Designing a minibinder for a Streptomyces tetratricopeptide repeat protein

The binder covers a mostly helical surface of this Streptomyces tetratricopeptide repeat protein, where aliphatic side chains and tyrosines lie beside a more polar patch. All structures and changes in binding described here are computed; none is measured.

Target: MAGDEAGAATAQTEVLADKLRVLGPDHPDTLLGRNNLAHWRGEAGDAAGAATAFAELLADQLRVLGPDHPDTLVTRYYLTYWRGQADGASGGVR

Starting binder: SEEVDEDEDMSMEDFKKLLKKAEKRLEKSLKSNPELAKDPDYQQKYKSFMKLYKKIAKVKDEEEFHSLLEELMRNMS

Predicted complex (target, then binder):
């Protein structure tokens, strides 16, 4: 259902705020929360916002986890994916 | 100099190649550290990673690929 993606993004925002407060910005669970939130923003229709969030997350994952960590690789893939969706949305949907 | 190109596009096939390199490094690390191979928590995570890696290596459908990536991230956390 289309509304489930927006609802998931809202829920992930609240969970992320708690993780930031309790665990801090560099904790692996906080980084995972940022990934989940960015993904659901894209699924809710904000492909450009998702791409921006994944780019910011990637910089932190490269520093904290390194370039070869599977989570870093997933973020690189999703950055490419959501950039492509944002280009398509900008050019294809009015 | 060794640089990570953050702006390089990463296709599904590019991801598979990089994950294969990560799997090969893990195998080499295990051979160098046999005590790690005996750790039950490590064994379980390694077995789960290898199961997902094998599925990801064979997948062609993009939606299935995304589902496997989500499962991989859950396994790593």
């Amino acid at each position: 259902m289309a509304g489930d993606e927006a609802g998931a993004a809202t829920a992930q925002t609240e969970v992320l705020a708690d993780k930031l407060r309790v665990l801090g910005p560099d904790h692996p669970d906080t980084l995972l929360g940022r990934n989940n939130l960015a993904h659901w923003r894209g699924e809710a229709g904000d492909a450009a916002g998702a791409a921006t969030a994944f780019a910011e997350l990637l910089a932190d994952q490269l520093r904290v986890l390194g370039p070869d960590h599977p989570d870093t690789l997933v973020t690189r893939y999703y950055l490419t994916y959501w950039r492509g969706q944002a280009d398509g949305a900008s050019g294809g949907v009015r | 100099s060794e640089e990570v190109d953050e702006d390089e596009d990463m296709s599904m096939e590019d991801f598979k190649k990089l994950l294969k390199k990560a799997e090969k490094r893990l195998e080499k690390s295990l051979k160098s550290n046999p005590e790690l191979a005996k750790d039950p928590d490590y064994q379980q995570k390694y077995k789960s990673f290898m199961k997902l890696y094998k599925k990801i290596a064979k997948v062609k459908d993009e939606e299935e690929f995304h589902s496997l990536l989500e499962e991989l991230m859950r396994n790593m956390s």

At the outset, the binder's first and fourth helices and the loop leading into the first supply most contacts, chiefly to the target's D68 to Y81 stretch. Each step makes replacements in the binder and is compared with the parent sequence, the best design so far.

Step 1. What would you expect from S11P + L18F + E62Q + L69F? Prediction: much weaker binding. No reliable pose emerges. In the parent, binder L18 rests on target L73 and binder L69 on target Y77 and Y78, while binder S11 and E62 only graze the target. Phenylalanines may crowd these sites, but no single replacement can be blamed.

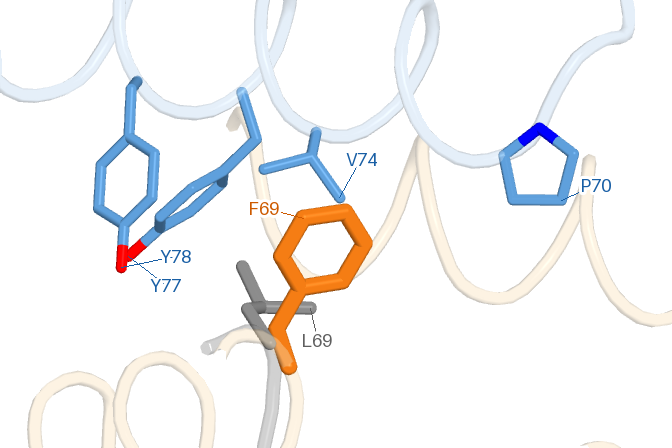
L69F overlaid on the parent's pose near target V74, Y77 and Y78, with the old side chain gray, the new one orange and target residues blue. Each close-up shows one of several predicted models, with close polar atoms joined by dashes; the description keeps to bonds found in a majority of the models.

Step 2. Would the binder bind better or worse after M10I + A22H + H66W + M73L? Prediction: far worse. The complex cannot be modelled with confidence. Tryptophan replaces the histidine that hydrogen-bonds to target Y77, and branched side chains replace flexible methionines at target R76 and Y77 (binder position 10) and N35 and V74 (position 73). Any could contribute, as could added bulk near target D68.

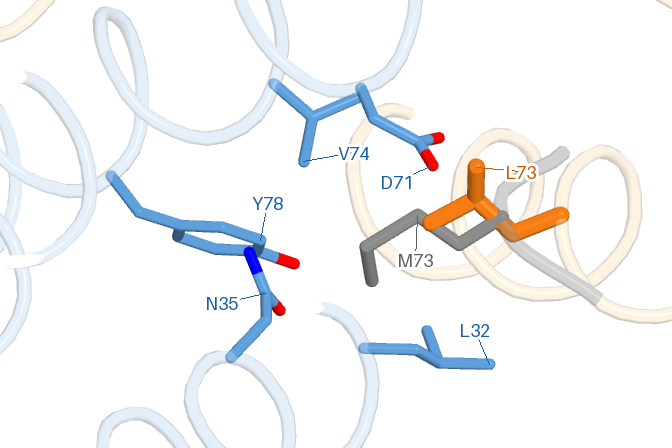
M73L overlaid on the parent's pose near target N35, D71 and V74.

Step 3. Does F15L + Q43R bring stronger binding than the parent's? Prediction: yes, binding strengthens. In the first helix, binder L15 keeps phenylalanine's contacts with target L73 and V74 and adds Y77. Binder E70 moves its hydrogen bond from target H39 to Y78. Position 43 makes no lasting contact, so a better leucine fit is the likelier explanation, though it is not isolated. Both replacements carry forward.

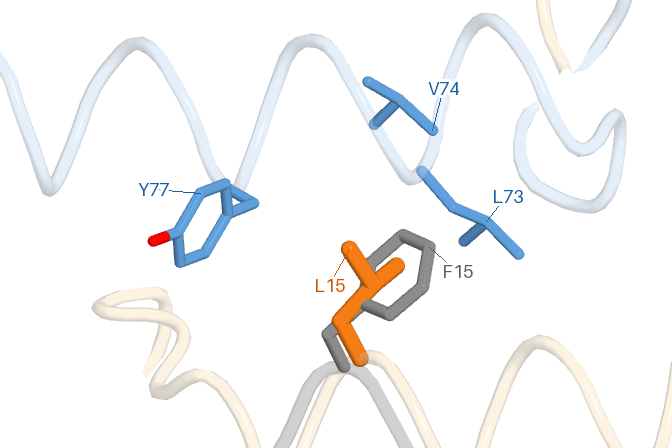
F15L beside target L73, V74 and Y77.

Step 4. What should happen with M73V? Prediction: expect stronger binding. In the fourth helix, valine touches the same target residues as methionine: N35, D71 and V74. The contacts do not explain the gain, but a compact side chain may fill the space with less loss of flexibility. M73V joins the parent.

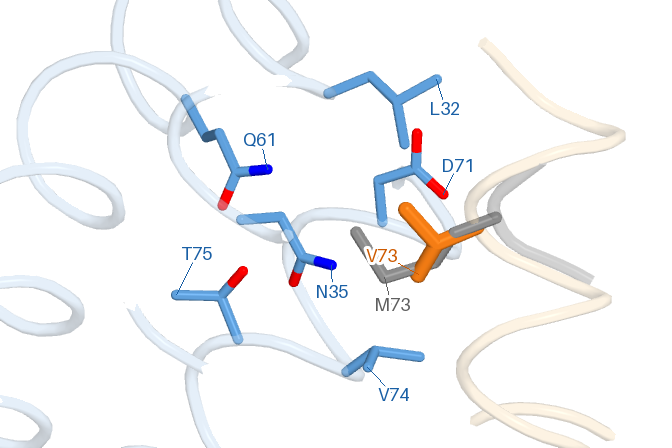
M73V among target N35, D71 and V74.

Step 5. Is binding better or worse after L15V + E70S? Prediction: much worse. No dependable pose is found. Valine may fall short of the hydrophobic patch that binder L15 covers, and serine may not reach target N35 and Y78, the hydrogen-bond partners of binder E70. The two effects cannot be separated.

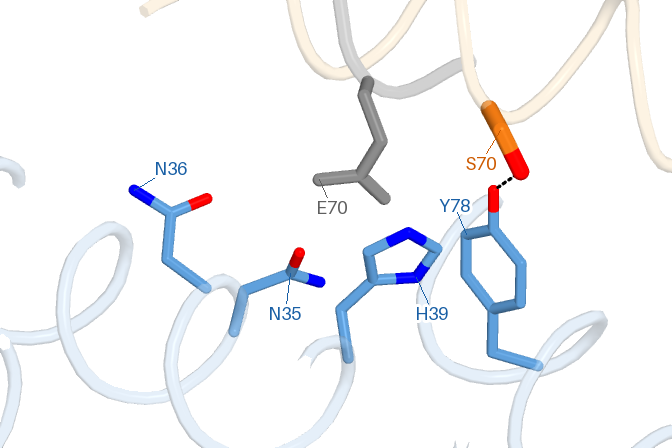
E70S near target N35, H39 and Y78.

Step 6. Does L15W + H66W improve on the parent? Prediction: no, binding weakens. The pose shifts. Binder W15 lies against target R76 and Y77, abandoning L73 and V74, while binder W66 loses histidine's hydrogen bond and steady packing. Binder L19 and F49 also leave target P70. The large rings seem to displace the binder.

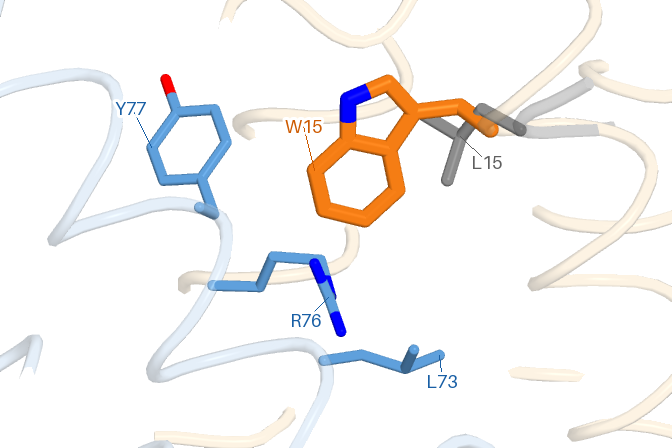
L15W near target L73, R76 and Y77, with the old binder overlaid on the new pose.

Step 7. What would you expect from D9F + M12L + F65E + R74K? Prediction: much weaker binding. The binder has no convincing placement. F65E is a plausible culprit, putting a charge where a ring packs against target Y77. However, binder D9 also touches target T80, and the two peripheral replacements cannot be cleared.

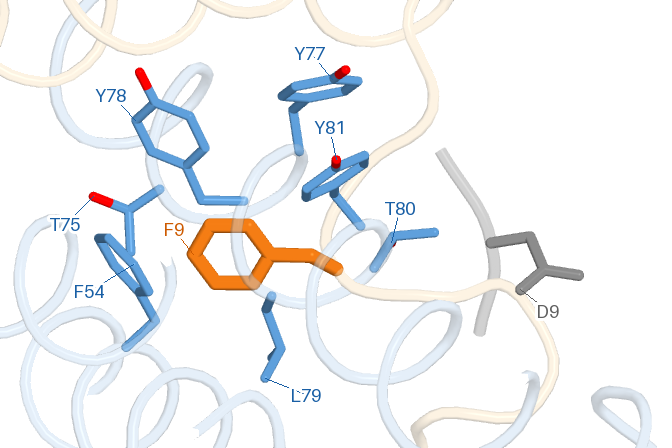
D9F overlaid on the parent's pose near target Y77, T80 and Y81.

Step 8. Would the binder hold the target better or worse after M10F + L15M? Prediction: far worse. Binder F10 still touches target R76, Y77 and T80, but methionine's backbone hydrogen bond to T80 is gone. Binder M15 keeps all of leucine's partners. The lost bond may matter, though the contacts hardly account for so large a drop.

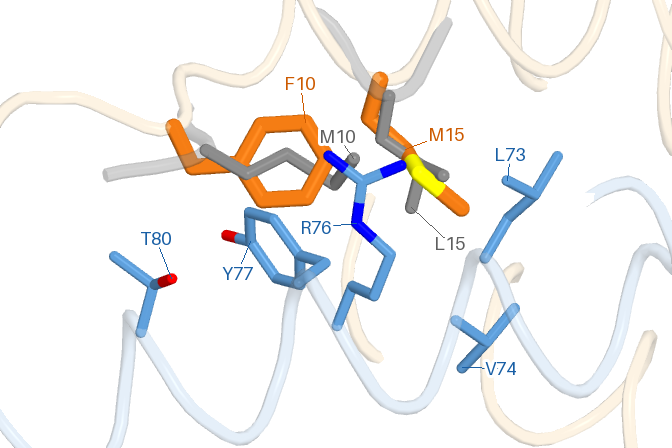
M10F + L15M against target L73, V74, R76, Y77 and T80.

Step 9. Does R25H + V73W strengthen binding? Prediction: no, it weakens greatly. Binder H25 loses arginine's contact with the acidic target D68. Binder W73 adds target L32 and L57 to valine's partners, while binder E70 stops packing on target Y78. Crowding, the missing positive charge, or both may outweigh the extra contacts.

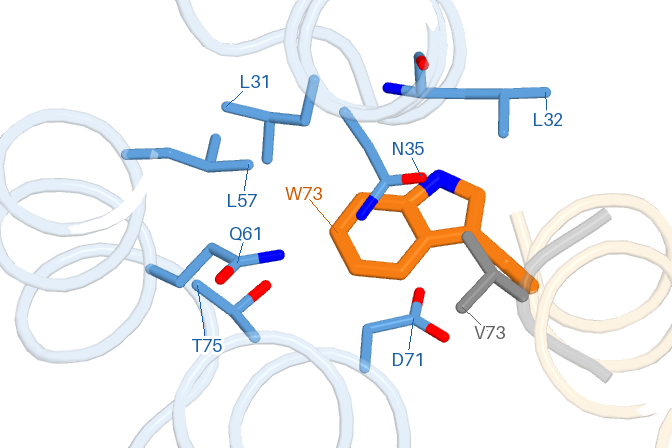
V73W among target L32, N35, L57 and D71.

Step 10. What should E70F do? Prediction: expect roughly unchanged binding. Glutamate's hydrogen bonds to target N35 and Y78 give way to a ring lying against target N36 and H39. The packing apparently offsets the lost bonds. The parent stays.

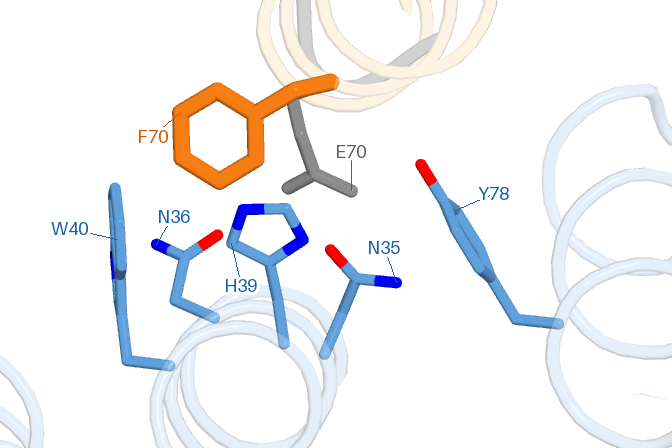
E70F near target N35, N36, H39 and Y78.

Step 11. Would the binder fare better or worse with E8D + L15Y? Prediction: far worse. No trustworthy pose results. Binder E8 only brushes the target, so suspicion falls on the tyrosine, which brings bulk and a hydroxyl to leucine's hydrophobic site. That remains an inference.

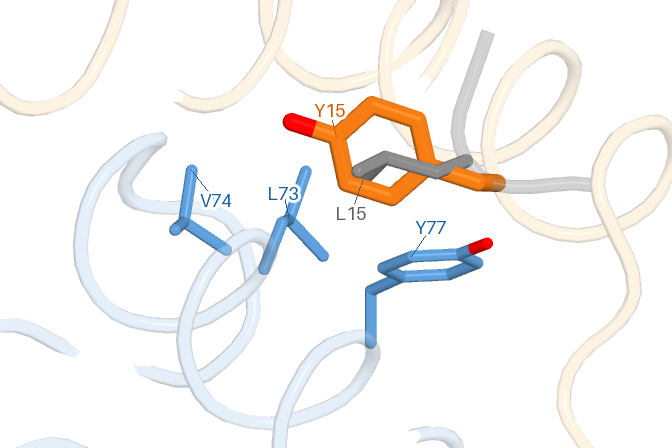
L15Y near target L73, V74 and Y77.

Step 12. Does E70F + S77Q bind more strongly than the parent? Prediction: no, binding weakens. At the binder's end, Q77 keeps serine's contact with target L32 and adds P28, but binder F70 now packs only on target N36. Since E70F alone is neutral, the longer glutamine appears unhelpful in this pairing.

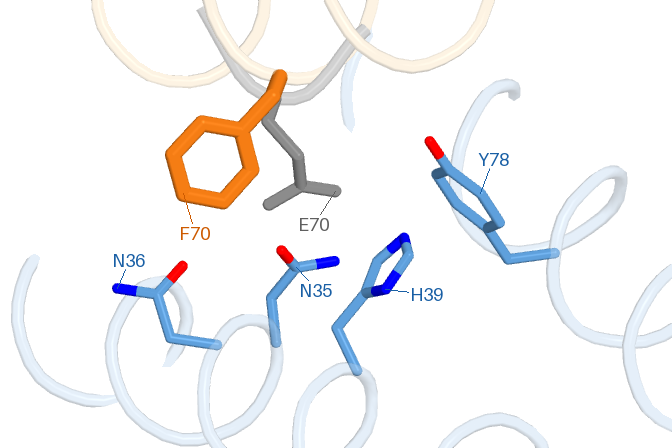
E70F near target N35, N36, H39 and Y78.

Step 13. What would you expect from L69V? Prediction: much weaker binding. Binder V69 retains target V74 and Y78 but loses Y77, and binder V73 loses target N35. Valine is probably too short to span this hydrophobic site.

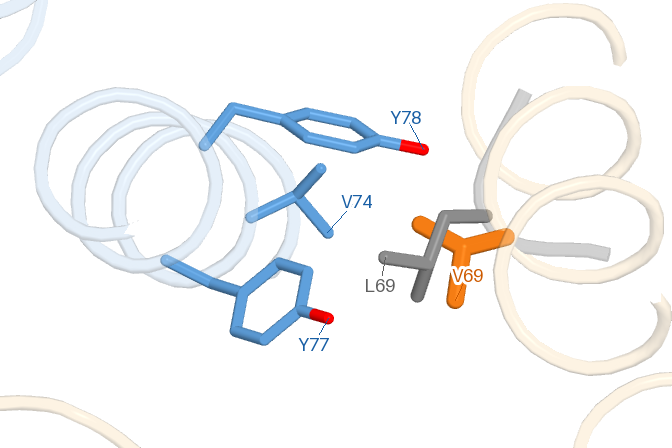
L69V beside target V74, Y77 and Y78.

Step 14. Is binding better or worse after A22G + L69F? Prediction: much worse. The pose becomes uncertain. Binder A22 scarcely meets the target, but glycine can destabilize a helix. Phenylalanine may overfill leucine's place among target V74, Y77 and Y78, consistent with step 1, although L69F appears alone in neither.

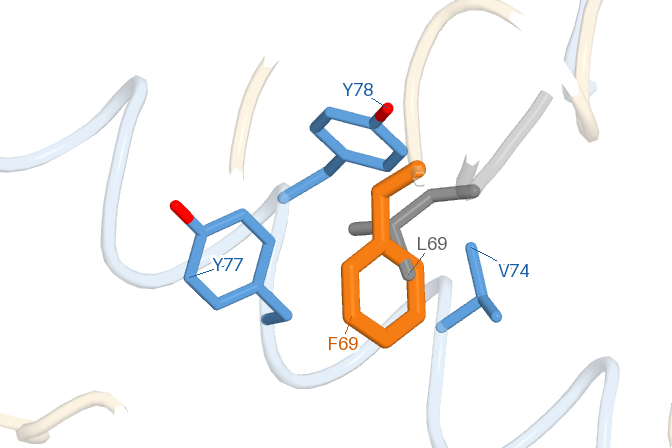
L69F near target V74, Y77 and Y78.

Step 15. Does R74Q bring stronger binding? Prediction: no, binding about matches the parent's. Arginine skims target L32, and glutamine skims L32 and N36. Neither grips the target, so the charge seems dispensable. The parent stays.

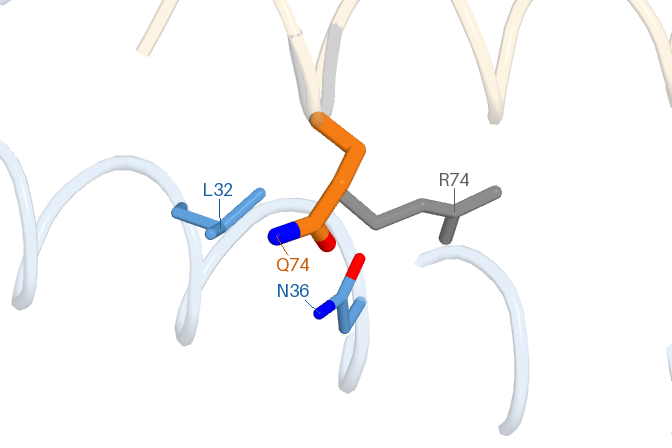
R74Q near target L32 and N36.

Step 16. What should happen with L18Q + E63K + E70F + R74Q? Prediction: expect stronger binding. Binder F70 trades glutamate's hydrogen bonds for packing on target N36, H39 and W40, and binder Q74 now hydrogen-bonds to N36. These neighbours on the helix, each neutral alone, may cooperate. Binder Q18 keeps leucine's contact with target L73 and position 63 stays off the interface, yet either could contribute. All four are kept.

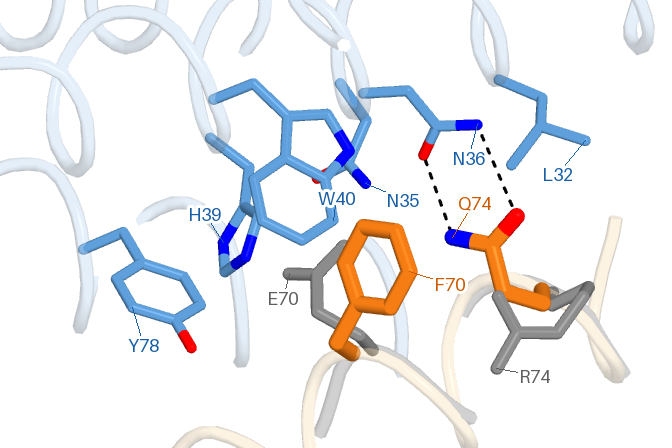
E70F + R74Q near target N36, H39 and W40.

The best design overall comes from step 16. It carries F15L + L18Q + Q43R + E63K + E70F + M73V + R74Q, has a confidently modelled interface, and is predicted to bind far better than the start.

Final binder: SEEVDEDEDMSMEDLKKQLKKAEKRLEKSLKSNPELAKDPDYRQKYKSFMKLYKKIAKVKDEKEFHSLLFELVQNMS

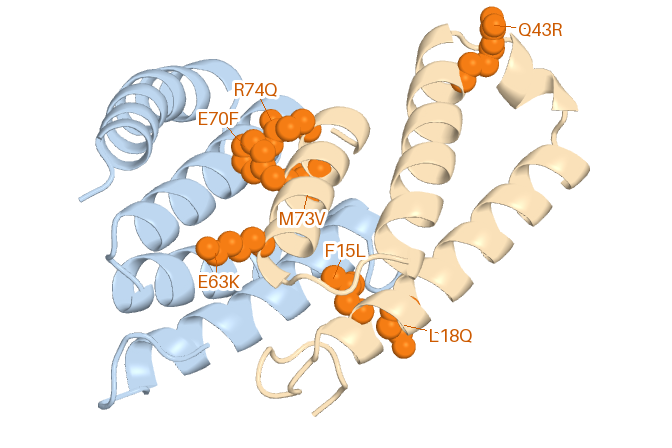
The final complex, with the target pale blue, the binder pale orange and side chains that differ from the start as orange spheres.

What does this target want? The predictions favor closely fitted hydrophobic side chains over target L73, V74, Y77 and Y78: leucine at binder positions 15 and 69, and compact valine at 73. Single replacements support the choices at 69 and 73, whereas the evidence at 15 comes from combinations.

Around this core, the favored design keeps binder M10 with its backbone bond to target T80, R25 at target D68, L19 and F49 on target P70, and F65 and hydrogen-bonding H66 at target Y77. Toward target N36, H39 and W40, it pairs an aromatic ring at binder position 70 with an amide at 74, though neither helps alone.

The predictions argue against shortening binder L69 and, less directly, against large rings at binder positions 10, 15, 66, 69 and 73, a charge at 65, or glycine at 22. Touching more of the target does not by itself improve predicted binding.